The target is a DUF5655 domain-containing protein: MTKSLESLRLAEAFFAERPELLSTVRAFLTEAWERWPETEVVTQKSQVTLRGPRPFCALSTHIRFPRMPGPCYVTLSLFLPRSLPDLRGGMAVEPYPGRWANHLPLFHPADLDTQLWGWVAEAQAFRNIKT

The starting binder is a nanobody, numbered sequentially along its chain: QLQLVESGGGLVQAGGSLRLSCTASGSPSQMGWFRQGPGKEREFVAVIIIRSGITYYVDSVKGRFTISRDNAKNTLYLQMNSLKSEDTAVYYCAARGRGPNGGGYWGKGTRVTVSS

Predicted starting complex, target first:
């Protein structure tokens, strides 16, 4: 395990103006590292990206869903070759043919259930096995 | 470097069962199964994280397929029960090498045909 305390602190700082989201962000990052200890967490201008070595998901506050007023959630983006059938009120976009970004809201650590981790694992596997 | 050798594919009637096997040379950090049906993109089926033994499945196979591994034989299995015509595909064993520079590897695939 080579991840640094600095990468975690930078990711938390990205969300510092939304302290109500920090418990969910910490839970997500911690549980992702438990599953894939070699995951790199990179804080970028508009998102916190998980790579292992390729990006497979990201956390942000910028992406909004029209039927969910307010910024009371962190958005998880899952990079897959398909749209997911039920994004819990989120949305799927296909910026390039065969490349989907599946965006869904995370309100609380309890949202990090078996179904969600199955989706994250699919994205991780898809992005990080060469074709 | 990892080499993957699959076996166990064949023709089976709907409702039947098959078990796929994949033997890996080396020490992968995770192993899994993907499949490609006629005229479709390759899709994720299941993965096991070697260190923890945790497994994940695509929703369409949950409750019917079981991924498992025999650590002593370095062999991955996919037990497929209650097979449907939609499960017809070439099934590929996949693995990821250890470390941040570990590569991804695919087997040659094994064909499963489910007749109605």
């Amino acid at each position: 395990m080579t991840k640094s305390l600095e990468s975690l602190r930078l990711a938390e700082a990205f969300f510092a103006e939304r302290p109500e989201l920090l418990s969910t962000v910490r839970a997500f990052l911690t549980e992702a590292w438990e599953r894939w200890p070699e995951t790199e967490v990179v804080t970028q201008k508009s998102q916190v990206t998980l790579r292992g070595p390729r990006p497979f998901c990201a956390l942000s506050t910028h992406i909004r869903f029209p039927r969910m007023p307010g910024p009371c959630y962190v958005t998880l983006s899952l990079f897959l070759p398909r749209s997911l059938p039920d994004l819990r009120g989120g949305m799927a976009v296909e910026p390039y043919p065969g490349r989907w970004a599946n965006h869904l809201p995370l309100f609380h650590p309890a949202d990090l259930d078996t179904q969600l981790w199955g989706w994250v694992a699919e994205a991780q596997a898809f992005r990080n096995i060469k074709t | 470097q990892l080499q993957l050798v699959e076996s166990g594919g064949g023709l089976v009637q709907a409702g039947g069962s098959l078990r796929l096997s994949c033997t890996a040379s080396g020490s992968p950090s995770q192993m899994g199964w993907f499949r490609q049906g006629p005229g479709k993109e390759r899709e994720f089926v299941a993965v096991i994280i070697i260190r923890s033994g945790i497994t994940y499945y695509v929703d369409s196979v949950k409750g019917r397929f079981t991924i498992s591994r025999d650590n002593a034989k370095n062999t991955l299995y996919l037990q497929m029960n209650s097979l449907k015509s939609e499960d017809t595909a070439v099934y590929y064993c996949a693995a990821r090498g250890r470390g941040p520079n570990g590569g991804g590897y695919w087997g040659k695939g094994t064909r499963v045909t489910v007749s109605s």

All structures and binding outcomes described here are computed by a model rather than measured.

## Design 1: I49E and G104Y

The binder's Ile49 rests against target Arg35 and Trp36, while its Gly104 grazes target Asn128, Ile129 and Lys130. Swapping both is predicted to impair binding, so the starting nanobody remains the parent sequence, the one on which further swaps are made. The variant cannot be placed reliably on the target. Glutamate may bring charge into a nonpolar contact, or tyrosine may need more room than glycine leaves; this pair cannot separate the two.

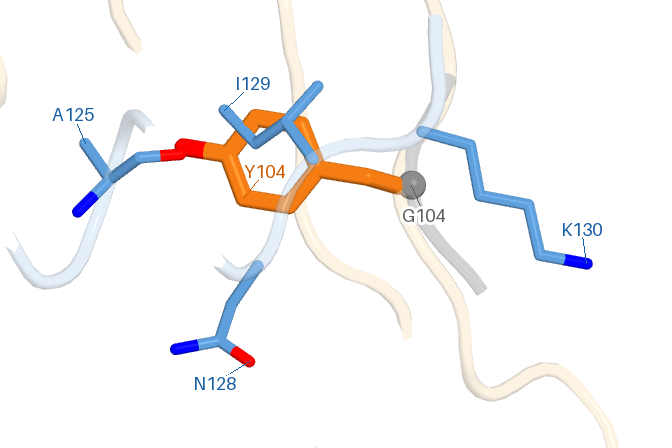
G104Y, laid onto the earlier pose near target Ala125, Asn128, Ile129 and Lys130, with the old residue gray, the new orange and the target blue. Here and below, any dashes link polar atoms that lie close in one sampled model; only those that persist from model to model count as bonds in the text.

## Design 2: N101R

The binder's Asn101 has no stable partner on the target. With arginine here, predicted affinity increases, and the swap joins the parent sequence. Arg101 forms a salt bridge with target Glu40, which binder Pro100 now also touches. These gains probably outweigh the nearby positive charge of target Arg51 and a lost hydrogen bond from binder Arg96 to the backbone of target Gly52.

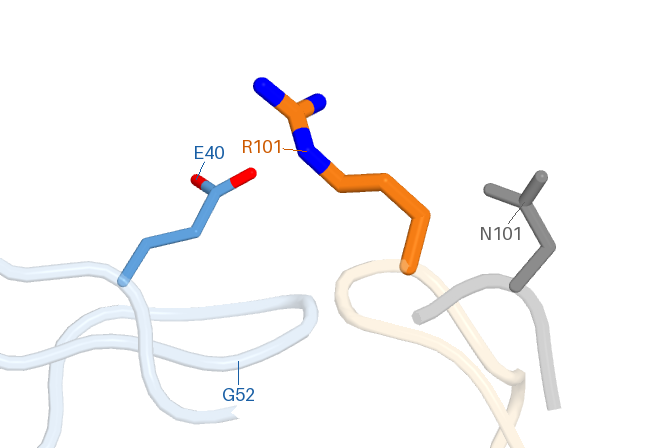
N101R with target Glu40 and Gly52.

## Design 3: I49L

Binder Ile49, lying against target Arg35 and Trp36, becomes its isomer leucine. The swap is predicted to be beneficial and is kept. Leu49 meets the same two residues, so the contacts alone do not explain the gain. Moving the branch point away from the backbone may allow a better fit.

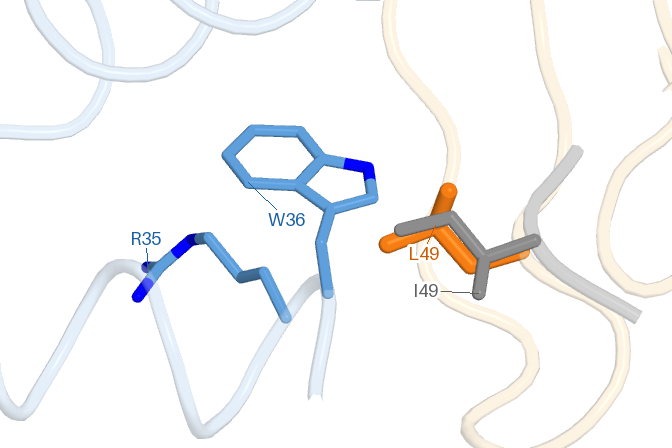
I49L beside target Arg35 and Trp36.

## Design 4: G104F

Phenylalanine replaces binder Gly104, which lightly touches target Asn128, Ile129 and Thr131. Predicted affinity decreases sharply, and the swap is dropped. The model finds no dependable binding arrangement. Glycine has only a hydrogen for a side chain and adopts backbone angles that other residues resist, so the ring may crowd the target or distort the binder's loop.

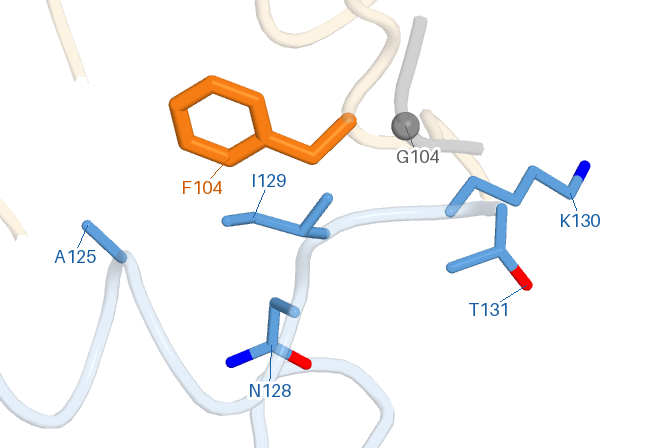
G104F among target Ala125, Asn128, Ile129, Lys130 and Thr131.

## Design 5: A95Y and R101L

Binder Ala95 just reaches target Ile129, and binder Arg101 pairs with target Glu40 near target Arg51. This design is inferior by the score, leaving the parent sequence unchanged. Tyr95 still only grazes Ile129, while Leu101 has no lasting contact. Losing the salt bridge is a plausible cause, although the larger residue at 95 could also contribute.

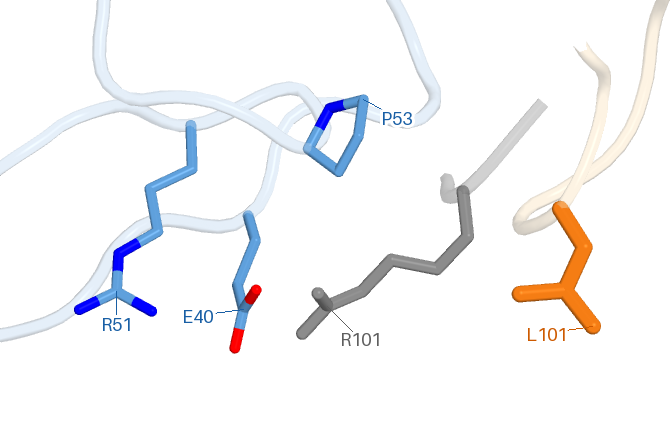
R101L with target Glu40, Arg51 and Pro53.

## Design 6: Y105F

Binder Tyr105 makes marginal contact with target Ile129. Removing its hydroxyl is predicted to be neutral, and the parent sequence keeps tyrosine. Phe105 touches Ile129 just as lightly, suggesting that the hydroxyl does little at the interface.

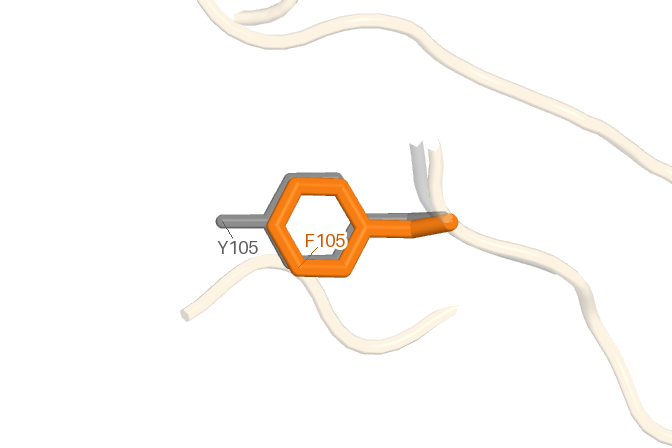
Y105F, with no target residue near enough to draw.

## Design 7: G99D and G104R

The backbone of binder Gly99 hydrogen-bonds to target Glu38, and binder Gly104 skims target Asn128, Ile129 and Thr131. Together the swaps are predicted to be strongly deleterious, and neither is kept. The modelled complex is too uncertain to assign contacts. Aspartate could repel Glu38, and arginine could present the same size problem suspected for phenylalanine at 104.

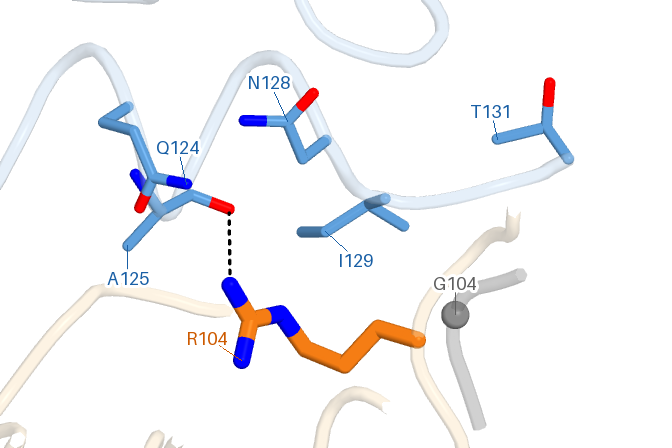
G104R near target Gln124, Ala125, Asn128, Ile129 and Thr131.

## Design 8: R98K

Lysine replaces binder Arg98, which only brushes target Glu38. Predicted affinity is about the same, so arginine stays. Lys98 preserves both the positive charge and the faint contact, which probably explains why the swap matters so little.

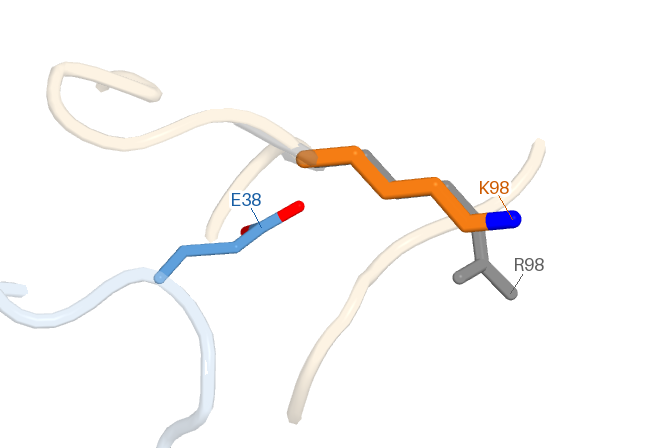
R98K beside target Glu38.

## Design 9: Y56I

Binder Tyr56 hydrogen-bonds to target Arg35 and lies against Trp117, Gly118 and Ala121 on a target helix. Isoleucine is predicted to impair binding severely and is not adopted. No reliable placement of the binder emerges. Small residues such as glycine and alanine leave a shallow helix surface that suits a flat ring, and isoleucine probably cannot cover it. It also lacks a hydroxyl for hydrogen bonding.

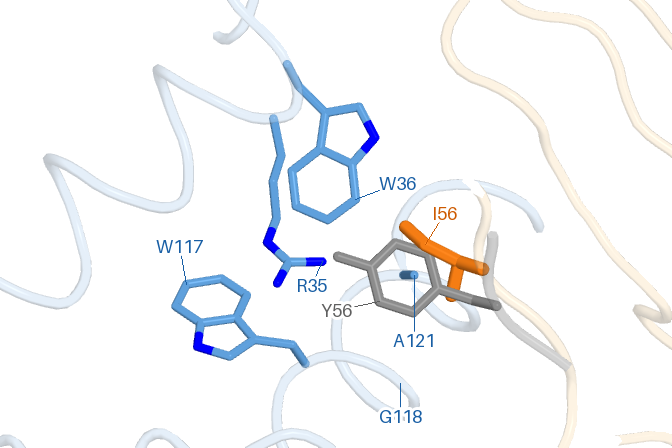
Y56I with target Arg35, Trp36, Trp117, Gly118 and Ala121.

## Design 10: I54R and R96K

Binder Ile54 has no consistent target contact, while binder Arg96 leans on target Asn128. The pair is predicted to improve binding, and both swaps enter the parent sequence. Arg54 forms a salt bridge with target Glu34 and lies against target Arg35, despite their like charges. Lys96 retains the Asn128 contact and adds a salt bridge with target Glu38. The new charge pairs likely account for the gain, though this design cannot divide the credit.

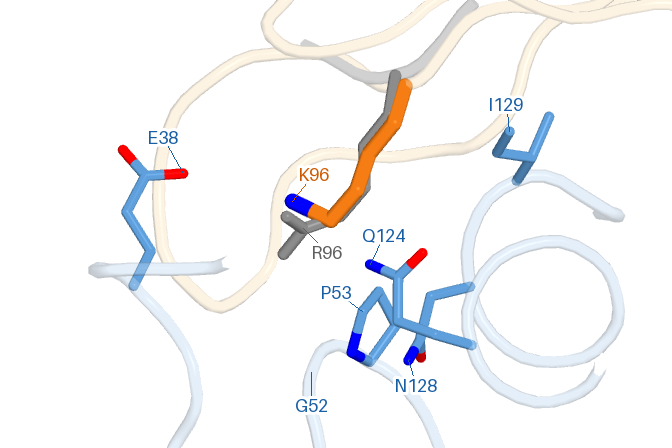
R96K among target Glu38, Gly52, Pro53, Gln124, Asn128 and Ile129.

## Design 11: R54W

Tryptophan replaces binder Arg54, the partner of target Glu34 and neighbor of target Arg35. Predicted affinity decreases, so arginine is retained. Trp54 touches both residues but cannot form a salt bridge. Complementing the charge of Glu34 appears to be worth more than covering this surface with a large ring.

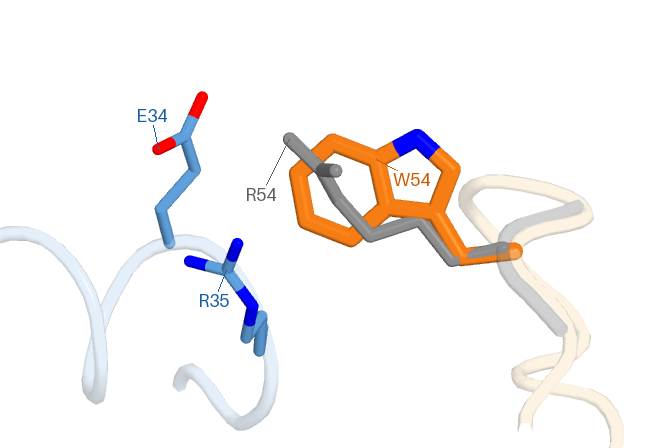
R54W beside target Glu34 and Arg35.

## Design 12: P100V

In the current parent sequence, binder Pro100 makes only glancing contact with target Glu38, Gly52 and Pro53. Valine is equivalent by the score and is not carried forward. Val100 settles against target Glu38 and Glu40, but a nonpolar side chain presumably gains little from two acidic neighbors.

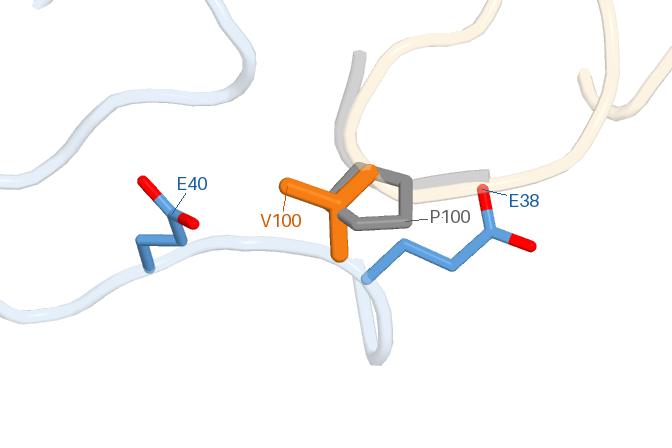
P100V with target Glu38 and Glu40.

## Design 13: G103A

Binder Gly103 makes no persistent contact with the target. Adding a methyl group is predicted to be neutral, and glycine stays. Ala103 finds no partner either, so the loop seems to have room for a small side chain here without profiting from it.

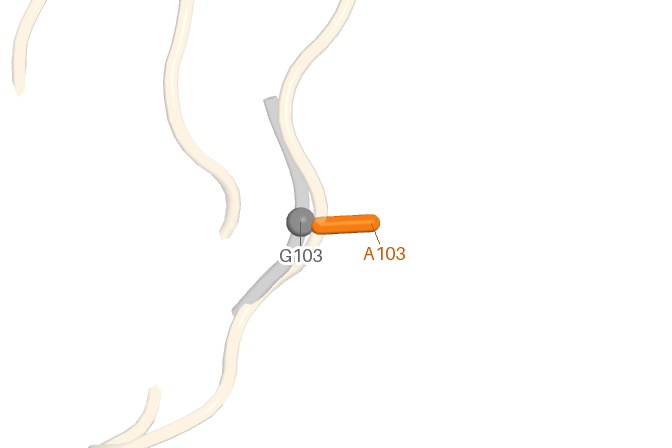
G103A, with no target residue close enough to show.

## Design 14: G99H and R101W

Binder Gly99 holds its backbone hydrogen bond to target Glu38, whereas binder Arg101 no longer has a stable contact in this parent sequence. The two swaps are predicted to be deleterious and are discarded. His99 loses touch with the target, while Trp101 rests on target Pro53. That new contact may be too little to offset the lost hydrogen bond, the lost positive charge, or both.

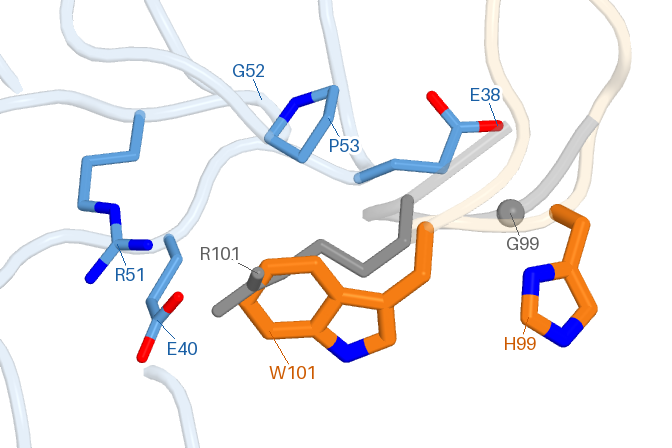
G99H and R101W near target Glu38, Glu40, Arg51, Gly52 and Pro53.

## Design 15: G104L

Binder Gly104 sits just within reach of target Asn128, Ile129, Lys130 and Thr131. With leucine in its place, the design is far inferior by the score and is set aside. Its position on the target is uncertain. Since an aliphatic side chain fares as poorly as phenylalanine, the likely problem is bulk or lost backbone freedom, rather than aromatic character.

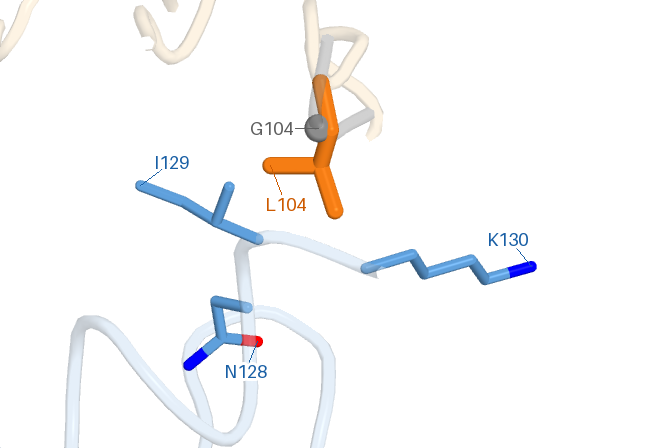
G104L beside target Asn128, Ile129 and Lys130.

## Design 16: R54I and R101N

These swaps restore two starting residues. Binder Arg54 engages target Glu34 and Arg35, while binder Arg101 lacks a regular partner. Predicted affinity decreases, and both arginines stay. Neither Ile54 nor Asn101 holds a target contact. Loss of the Glu34 salt bridge would fit the R54W result, although removing the charge at 101 may also matter.

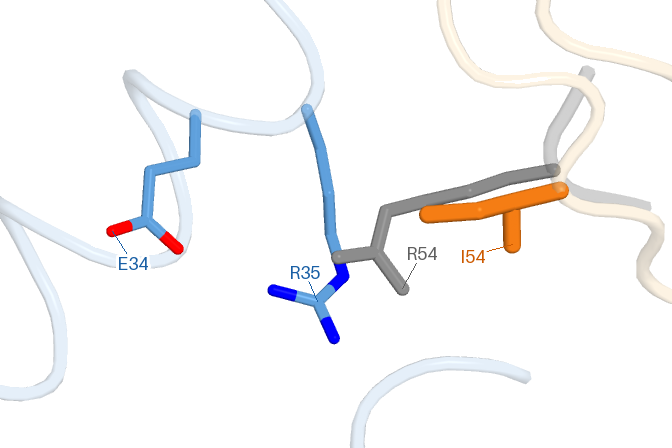
R54I with target Glu34 and Arg35.

## Design 17: Q30Y and A95V

Binder Gln30 hydrogen-bonds to target Gln124 and rests against target Ile129, which binder Ala95 also grazes. The pair is predicted to impair binding greatly, so the parent sequence stands. The model cannot settle on a bound arrangement. Tyrosine may be too large to reproduce the glutamine's hydrogen bond, and valine may crowd its neighbors, but neither swap is tested alone.

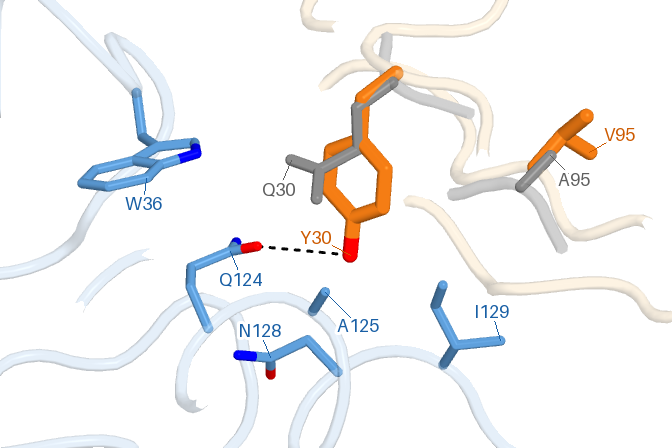
Q30Y and A95V among target Trp36, Gln124, Ala125, Asn128 and Ile129.

## What the target wants from a binder

The best design carries I49L, I54R, R96K and N101R. It is far superior to the start by the score, and its interface is modelled with confidence.

Its sequence is: QLQLVESGGGLVQAGGSLRLSCTASGSPSQMGWFRQGPGKEREFVAVILIRSGRTYYVDSVKGRFTISRDNAKNTLYLQMNSLKSEDTAVYYCAAKGRGPRGGGYWGKGTRVTVSS

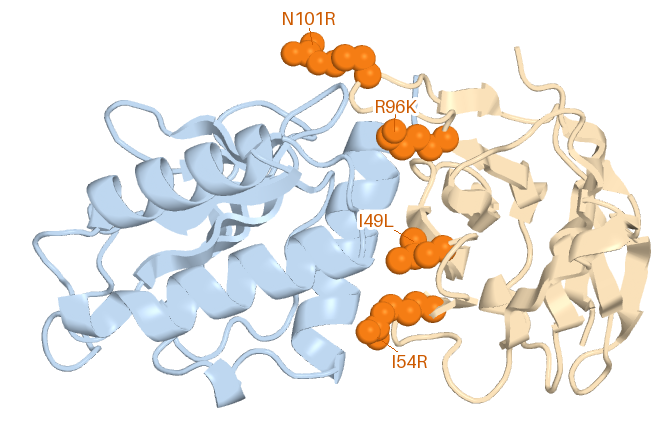
The final complex, with the target pale blue, the binder pale orange and the side chains that differ from the start as orange spheres.

The predictions favor aromatic residues along the target's last helix and the tail beyond it. Binder Tyr56 covers target Trp117, Gly118 and Ala121 while hydrogen-bonding to target Arg35. Binder Phe44 meets target Glu122 and Ala125, binder Phe34 meets target Ala125 and Phe126, and binder Trp106 lies on target Lys130 and Thr131, though these three are never varied. Leucine is preferred to isoleucine at binder position 49, against target Arg35 and Trp36.

The predictions also favor positive side chains that reach the target's acidic residues: Arg54 for target Glu34 and, less certainly, Lys96 for target Glu38. Arginine is favored at binder position 101 too, although its salt bridge to target Glu40 does not persist in the final model. The hydrogen bonds from binder Gln30 to target Gln124 and from the binder's Gly99 backbone to target Glu38 look worth preserving, on the evidence of paired swaps only.

The clearest things to avoid, by these predictions, are a bulky replacement for binder Gly104 and the loss of Tyr56. Modest swaps at binder positions 98, 100, 103 and 105 leave predicted affinity about the same, but Gly104 shows that a residue with little target contact is not always free to change.